A nanobody against an actinomycete NUDIX hydrolase

The target is a NUDIX hydrolase from Actinomycetes, possibly a single domain of the full protein. The binder is a nanobody of 119 residues.

Target sequence: MAKQPLPGAEYYAGLPHHVVGAGAVLRDSDGRVLLVRPAYRSDTWEIPGGALEHGEYPWQAAVREVKEELGLNLPPGRLLAIDIVPTQDDGRLPLINFLFDGGVLSPAEAAAVRPCDEELSAVAWSTRSEWTARLAPHMARRIDACMHAVETGRTVYLQYGRPLENGHQ

Starting nanobody: EVQLVESGGGLVQAGGSLRLFCAASGFIGIIIYDAWLRQAPGKRREWVALIFSGGIIRYAKSVKDRFTISRDNAKNTVSLQMNSLKPEDTAIYFCAKDTFLFLSLYISWGQGTQVTVSS

The two are predicted to dock like this:
Amino acid sequence: MAKQPLPGAEYYAGLPHHVVGAGAVLRDSDGRVLLVRPAYRSDTWEIPGGALEHGEYPWQAAVREVKEELGLNLPPGRLLAIDIVPTQDDGRLPLINFLFDGGVLSPAEAAAVRPCDEELSAVAWSTRSEWTARLAPHMARRIDACMHAVETGRTVYLQYGRPLENGHQ
Amino acid sequence: EVQLVESGGGLVQAGGSLRLFCAASGFIGIIIYDAWLRQAPGKRREWVALIFSGGIIRYAKSVKDRFTISRDNAKNTVSLQMNSLKPEDTAIYFCAKDTFLFLSLYISWGQGTQVTVSS
Repeated sequence: MAKQPLPGAEYYAGLPHHVVGAGAVLRDSDGRVLLVRPAYRSDTWEIPGGALEHGEYPWQAAVREVKEELGLNLPPGRLLAIDIVPTQDDGRLPLINFLFDGGVLSPAEAAAVRPCDEELSAVAWSTRSEWTARLAPHMARRIDACMHAVETGRTVYLQYGRPLENGHQ
Repeated sequence: EVQLVESGGGLVQAGGSLRLFCAASGFIGIIIYDAWLRQAPGKRREWVALIFSGGIIRYAKSVKDRFTISRDNAKNTVSLQMNSLKPEDTAIYFCAKDTFLFLSLYISWGQGTQVTVSS
């Protein structure tokens, strides 16, 4: 009788699961951040990005999604933030979102940005006051933290858009 | 527009079976899971069964081995086979779909279908 390995698929199915997403913080020369409006939604905005596909690293997913959504080729960029979104009472899975620096677009490039697929209906270059008004609070905190990470050069860990209270300790 | 429509509910004797169906339309984004939830009178809504886009299935303890969730991607439908029904399974059953679009999850529910199990 051939030796059977432990049932790896059953073991892995029993572990905690998260959905992993990756996106890019694209900026214009005035420090505005590019937001996208999901198709068939009028009540929310997002950063360009999406879920990882099988076998993808988060940077690969961010590059692929920005190309699909906006027709842009991301230059090399560093990780700005990881944000853990907790499970909700509705039973949705928790998320791990990777936020990369998408760089600064020239005025001509920024003016030319248009929706390139059916997932989005609009794009907008948003100031801080605008993204605070457009986004859910935890998402606005996430963008604030990403912009701070751009200034400091350090990657930040976030839980629901908040840095750890005692992160310096 | 996003729509989920449940069907197949009804009255059944304890020990009997029902099959629920959920038809979905208008969804954009990557489907993370399809689910069935239920809400009994005076109780909170609870999940019953989930099927992830990759095929992993999870059941609530109270229905394991009695209920089976399945998905037909070609028809864009999800079903719940309910066997060995008990009076405590009496509830409004809702299908739900969780989708990932950009960096967020969006969960949608249908209006529900009544299942009544008489003793």

The site on the target centres on strand residues Val19, Gly21 to Gly23, Val36, Pro38, Gly49 to Ala51, Leu95 and Asn97. Surrounding target loops supply Tyr40, Arg41, Glu46, Asp90 to Leu93, Glu119 and Leu120. Numbering runs sequentially along each chain, without an antibody scheme.

All structures and changes in binding here are computed, not measured. Each trial applies one or more swaps to the parent sequence, the best nanobody so far.

Trial 1. F100Y is predicted to make the binder inferior to the parent sequence at binding the target. In CDR3, Tyr100 keeps the phenylalanine's contacts with target Val19, Gly21, Gly50, Ala51 and Leu95 and adds a hydrogen bond to target Asn97. Binder Phe102 loses its backbone hydrogen bond to target Gly50. Burying a hydroxyl on this nonpolar patch may cost more than the new bond returns.

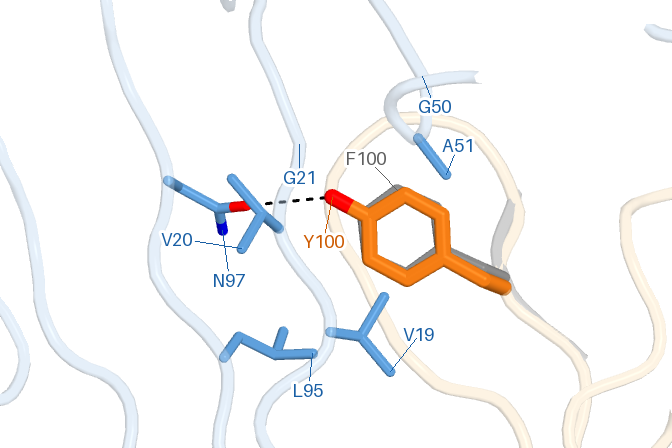
F100Y, with the old side chain gray, the new one orange, and target residues including Val19, Gly50 and Asn97 blue. Each close-up shows one of several predicted models, with close polar atoms joined by dashes; the text follows the consensus of the predictions, so the two can differ.

Trial 2. If the binder acquires L101K/F102K/Y106W, the complex is expected to be far less stable. No reliable pose emerges. In the parent's CDR3, Leu101 and Phe102 both rest on target Pro38, and Tyr106 hydrogen-bonds to target Glu46. Despite the nearby glutamates, lysines may be poor substitutes for that hydrophobic packing, though the tryptophan could also contribute.

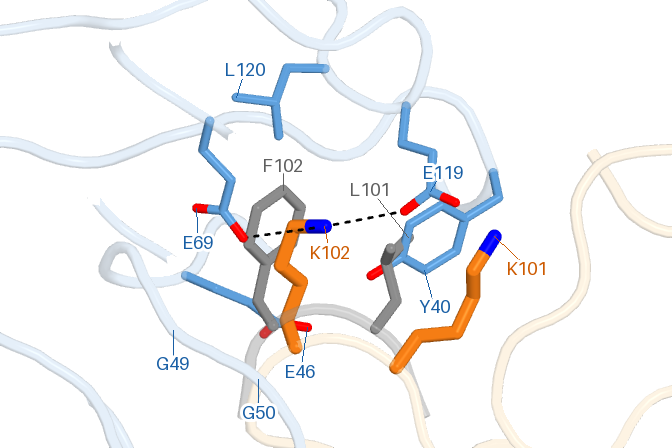
F102K and L101K, with target Glu46, Glu69, Glu119 and Leu120.

Trial 3. The predicted interface for I28F/L103W/I107Q is far worse than the parent's, and the binder's placement is uncertain. Beforehand, Ile28 in CDR1 meets target Tyr40, Ile107 in CDR3 meets target Asp90, and Leu103 fits against target Gly21, Ala22, Gly23, Ile47 and Asn97. A surface so close to the target's backbone may leave no room for tryptophan.

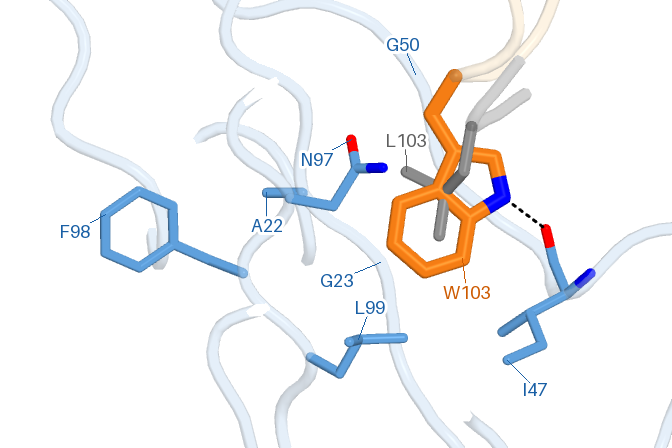
L103W, with target Ala22, Gly23, Ile47 and Asn97.

Trial 4. With I28K/F102Q/Y106D in place, modelled binding is far weaker. There is no dependable pose to inspect. The parent's Phe102 lies among target Val36, Pro38, Leu120 and neighbouring glutamates. Each swap trades a hydrophobic or aromatic contact for a polar or charged group, so lost packing is a plausible cause.

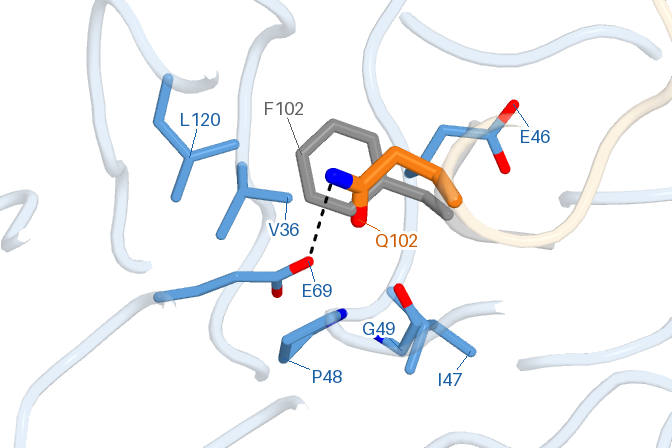
F102Q, with target Val36, Glu46, Glu69 and Leu120.

Trial 5. In predicted binding, F100M makes the binder superior to the parent sequence, and it is carried forward. Met100 keeps only target Ala51 and Leu95 from the ring's contacts. Binder Leu103 gains target Gly49, and framework Trp47 reaches target Gly91. A slimmer, flexible side chain may let CDR3 settle better. The backbone bond to target Gly50 disappears here too, so its loss alone cannot explain trial 1.

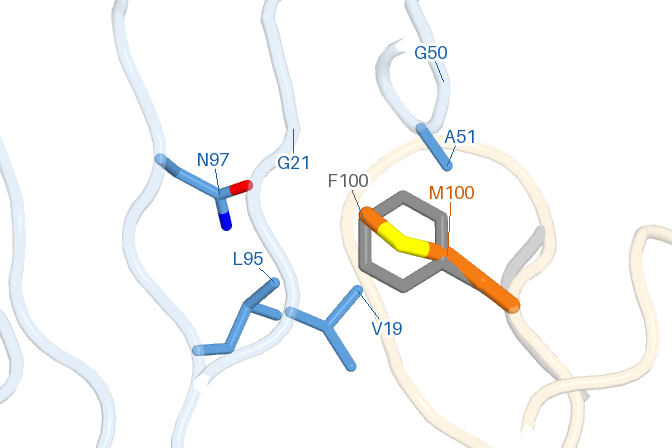
F100M, with target Val19, Ala51 and Leu95.

Trial 6. Assuming the binder takes F102L/S104I/L105N, the modelled complex is about as stable as before, and the parent stays. Leu102 holds target Val36, Pro38 and Leu120 but no longer reaches Glu69 or Glu119. Ile104 lies against target Glu46, where serine made a hydrogen bond. Asn105 gives up packing with target Val19 and Leu93 but bonds to the latter's backbone. Gains and losses may cancel.

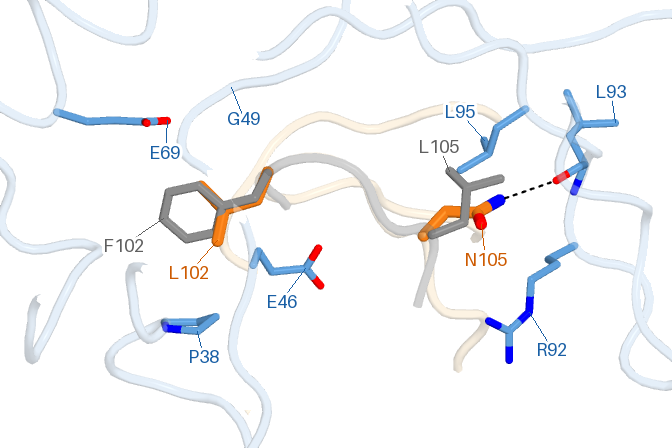
F102L and L105N, with target Pro38, Glu46, Arg92 and Leu93.

Trial 7. For Y33V/F102S/L103N, the computed interface is far poorer than the parent's. No clear binding arrangement is found. Valine cannot make the side-chain hydrogen bond that CDR1's Tyr33 offers to target Gly91, and the adjacent hydrophobic residues at binder positions 102 and 103 both become polar. CDR3 probably loses much of its grip.

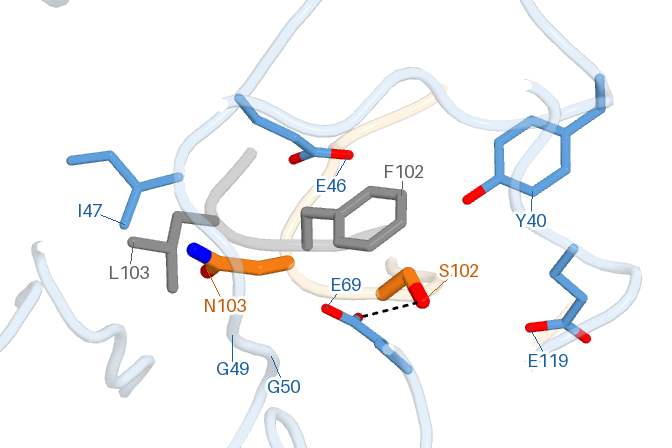
L103N and F102S, with target Glu46, Ile47, Gly49 and Glu69.

Trial 8. Carrying Y33M/L103T/Y106D, the binder is predicted to bind less well. Asp106 forms a salt bridge with target Arg41 but lacks tyrosine's bond to target Glu46, and Met33 loses the bond to target Gly91. The shorter Thr103 no longer reaches target Gly21 to Gly23. The new charge pair apparently does not cover these losses.

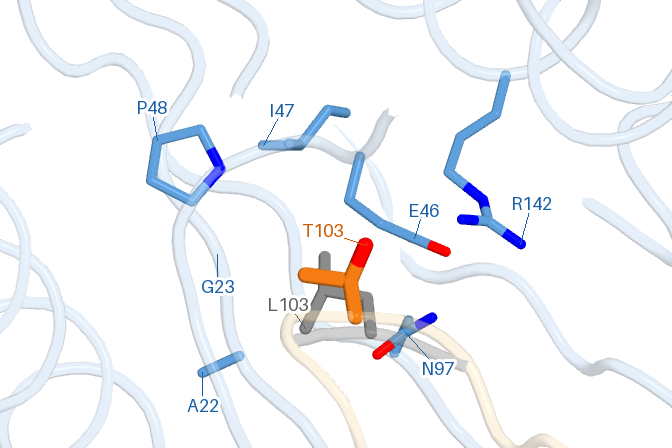
L103T, with target Ala22, Gly23, Ile47 and Asn97.

Trial 9. L103I/L105I/S108Y leaves the binder inferior to the parent sequence in expected affinity. Ile105 retains leucine's contacts, and Tyr108, also in CDR3, only grazes target Arg41. Ile103 loses target Gly21, Gly23 and Gly50, along with its backbone bond to target Glu46. Branching nearer the backbone may fit this spot poorly, although the swap is not tested alone.

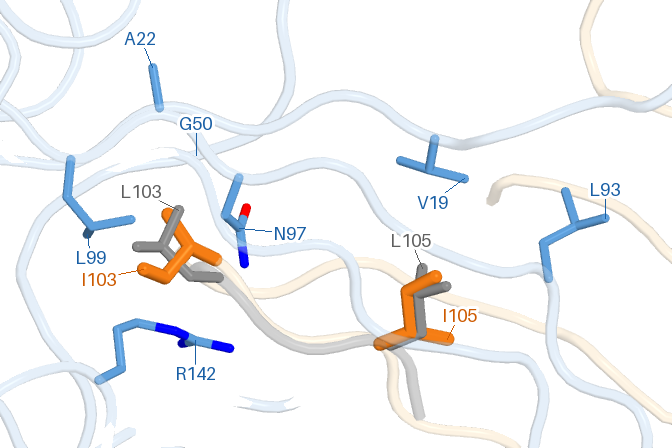
L103I and L105I, with target Val19, Ala22, Leu93 and Asn97.

Trial 10. Once the binder has Y33L/M100F/F102L, the complex is predicted to be less stable. Leu33 keeps contact with target Leu93 but loses the bond to target Gly91, and Leu102 covers less surface than phenylalanine. Phe100 regains its broad contacts, and the backbone bond from binder position 102 to target Gly50 returns. Given trial 5, undoing the methionine probably contributes to the decline.

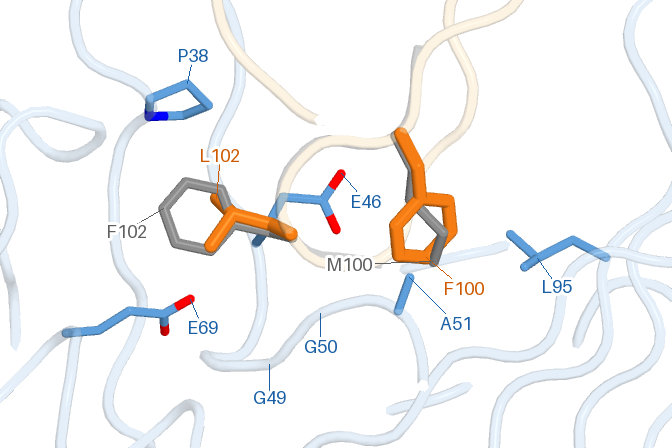
F102L and M100F, with target Pro38, Gly50, Ala51 and Leu95.

Trial 11. The modelled interface for G29N/F102W/I107V is far worse than the parent's. Asn29 in CDR1 hydrogen-bonds to target Tyr40, which binder Ile28 no longer touches. Trp102 keeps most of phenylalanine's partners, missing target Glu119, and Val107 adds target Arg92. Binder Trp47 and Ile56 lose their contacts. The larger ring may shift the binder, but the contacts do not explain so large a drop.

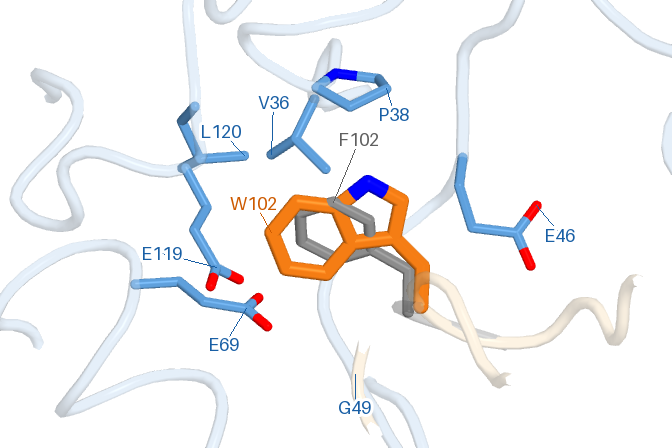
F102W, with target Val36, Pro38, Glu119 and Leu120.

Trial 12. With Y33R/L101V/I107L in place, predicted binding improves, and this becomes the parent sequence. Leu107 extends from target Asp90 across Gly91 and Arg92, while binder Asp98 gains packing and a hydrogen bond with target Leu93. Arg33 stays on Leu93 without tyrosine's bond to Gly91, and Val101 keeps target Pro38 but releases Glu119. Fuller coverage of the target's Asp90 to Leu93 loop may outweigh the losses, though no single swap can be credited.

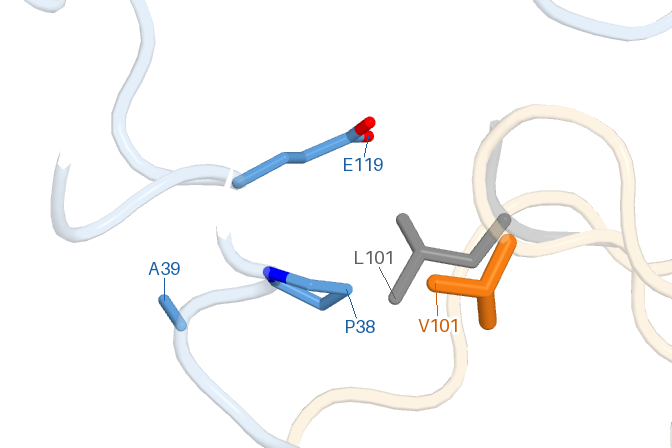
L101V, with target Pro38, Ala39 and Glu119.

Trial 13. In computed binding, S53D puts the binder roughly on par with the parent sequence, and it is not kept. Ser53 in CDR2 has no lasting contact, and aspartate only brushes target His54. The position seems too peripheral for this swap to matter.

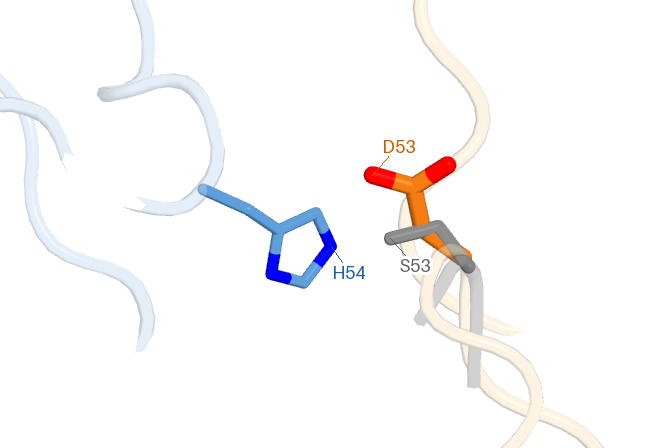
S53D, with target His54.

Trial 14. Should the binder acquire F102Y/L103F/Y106R, the complex is expected to be much less stable. Its pose is unresolved. The swaps add a hydroxyl to the ring beside target Val36 and Leu120, enlarge the residue facing target Ala22, and put a positive charge where Tyr106 meets target Arg41. Crowding and repulsion are both possible causes.

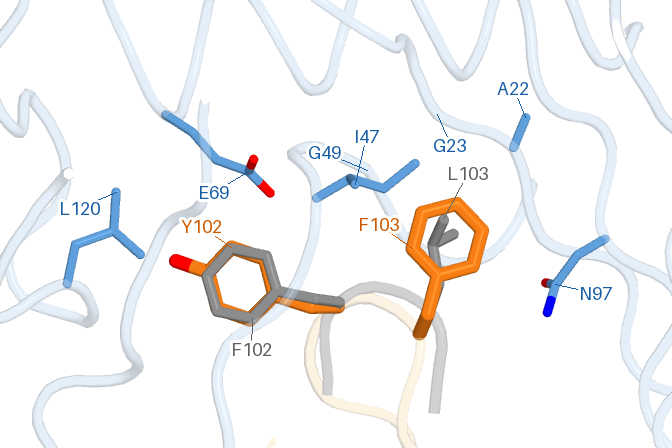
L103F and F102Y, with target Ala22, Ile47, Glu69 and Leu120.

Trial 15. For R33N/F52D/L103F, the predicted interface falls far below the parent's, with no trustworthy pose. Binder Arg33 and CDR2's Phe52 both lean on target Leu93 in the parent, and shorter polar replacements would cover it less well. An aromatic residue at binder position 103 again accompanies the loss of a defined pose, suggesting a size limit there.

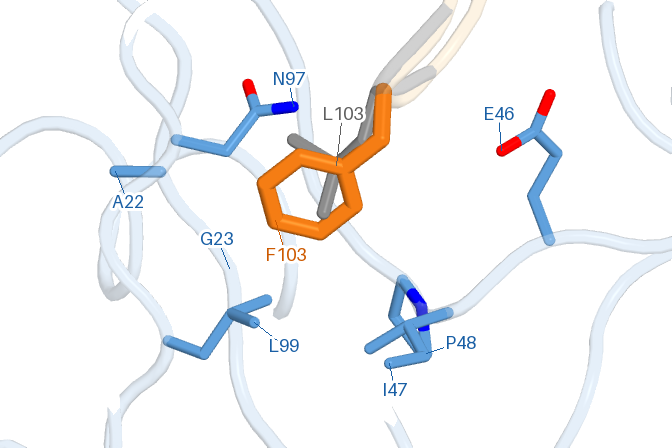
L103F, with target Ala22, Gly23, Ile47 and Asn97.

Trial 16. Bearing F27L/M100Q/S104R, the binder is predicted to bind far worse. Leu27 in CDR1 loses target Tyr40, and Gln100 keeps target Ala51 but loses Val19 and Leu95. Arg104 forms a salt bridge with target Glu46 and reaches Thr44 and Met139, yet sits near the like charge of target Arg41. The backbone of binder Leu103 also loses its bond to Glu46. Repulsion and lost packing may outweigh the gains.

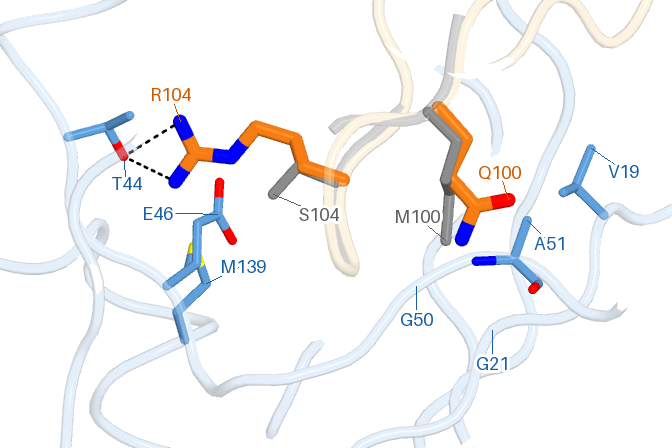
M100Q and S104R, with target Val19, Thr44, Glu46 and Met139.

Trial 17. I30T/F52Y/D98E makes the binder superior to the parent sequence in modelled binding, and all three swaps are kept. Thr30 in CDR1 meets target Ala51, where isoleucine had no steady partner. Tyr52 exchanges target Leu93 for His17. The longer Glu98 in CDR3 retains the bond to target Leu93's backbone and adds packing with Arg92. Binder Gly29 and Arg33 gain hydrogen bonds to target Glu119 and Gly91, respectively. The benefit may be spread around the rim.

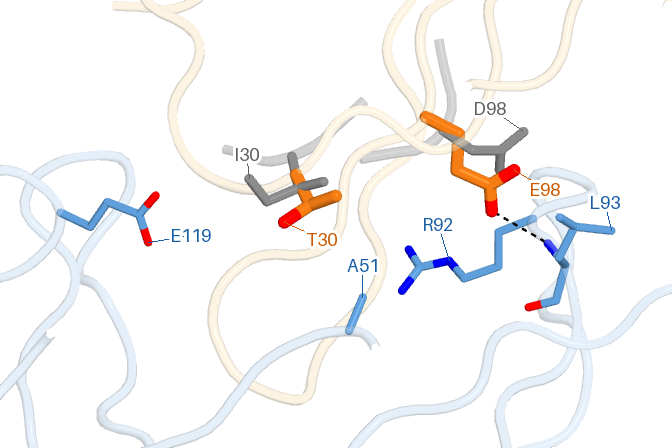
D98E and I30T, with target Ala51, Arg92, Leu93 and Glu119.

Trial 18. If the binder takes I28T/V101I/F102L, the complex is expected to be about as stable as before, so the parent stands. Thr28 keeps target Tyr40 but loses Glu119, and Ile101 keeps target Pro38 but loses Tyr40. Leu102 again gives up target Glu69 and Glu119 while holding Val36, Pro38 and Leu120, suggesting that these nonpolar partners matter more.

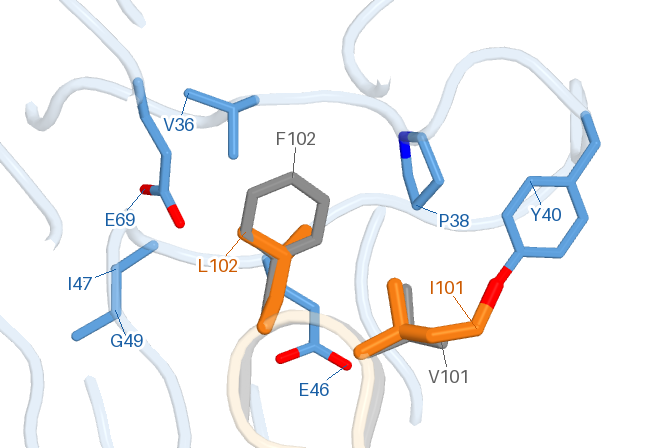
F102L and V101I, with target Val36, Pro38, Tyr40 and Glu46.

The best design overall comes from trial 17 and is predicted to bind far better than the start, with a confidently modelled interface. It carries I30T/Y33R/F52Y/D98E/F100M/L101V/I107L.

Final nanobody: EVQLVESGGGLVQAGGSLRLFCAASGFIGTIIRDAWLRQAPGKRREWVALIYSGGIIRYAKSVKDRFTISRDNAKNTVSLQMNSLKPEDTAIYFCAKETMVFLSLYLSWGQGTQVTVSS

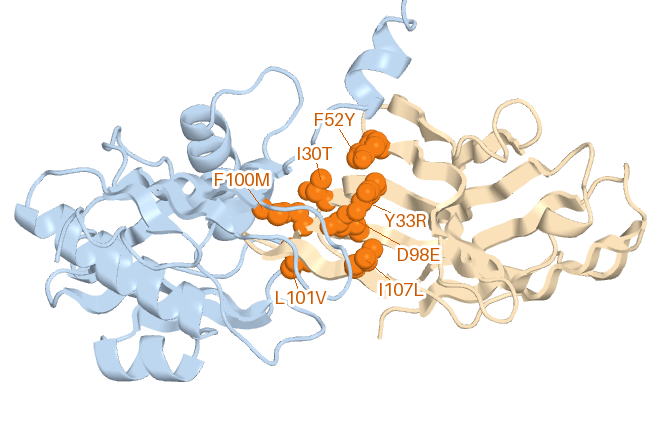
The final complex, with the target pale blue, the binder pale orange and side chains that differ from the start as orange spheres.

The predictions favor a binder whose CDR3 carries the interface with hydrophobic side chains of well-matched size. Position 103 appears to want leucine against target Gly21 to Gly23 and Ile47, since every design replacing it fares worse, though always alongside other swaps. Position 102 suits phenylalanine and can tolerate leucine against target Val36, Pro38 and Leu120. At position 100, single swaps place methionine above phenylalanine, and phenylalanine above tyrosine.

Around this core, the favored design has binder Val101 on target Pro38, a small Ser104 bonded to target Glu46, and Arg33, Glu98, Leu105 and Leu107 along the target's Asp90 to Leu93 loop. Binder Thr30 and Tyr52 contribute rim contacts. The predictions disfavor designs with polar or charged residues at 100, 102 or 103, larger rings at 102, any aromatic tried at 103, or new positive charge near target Arg41. An added hydrogen bond or salt bridge does not appear to make up for disturbing the core.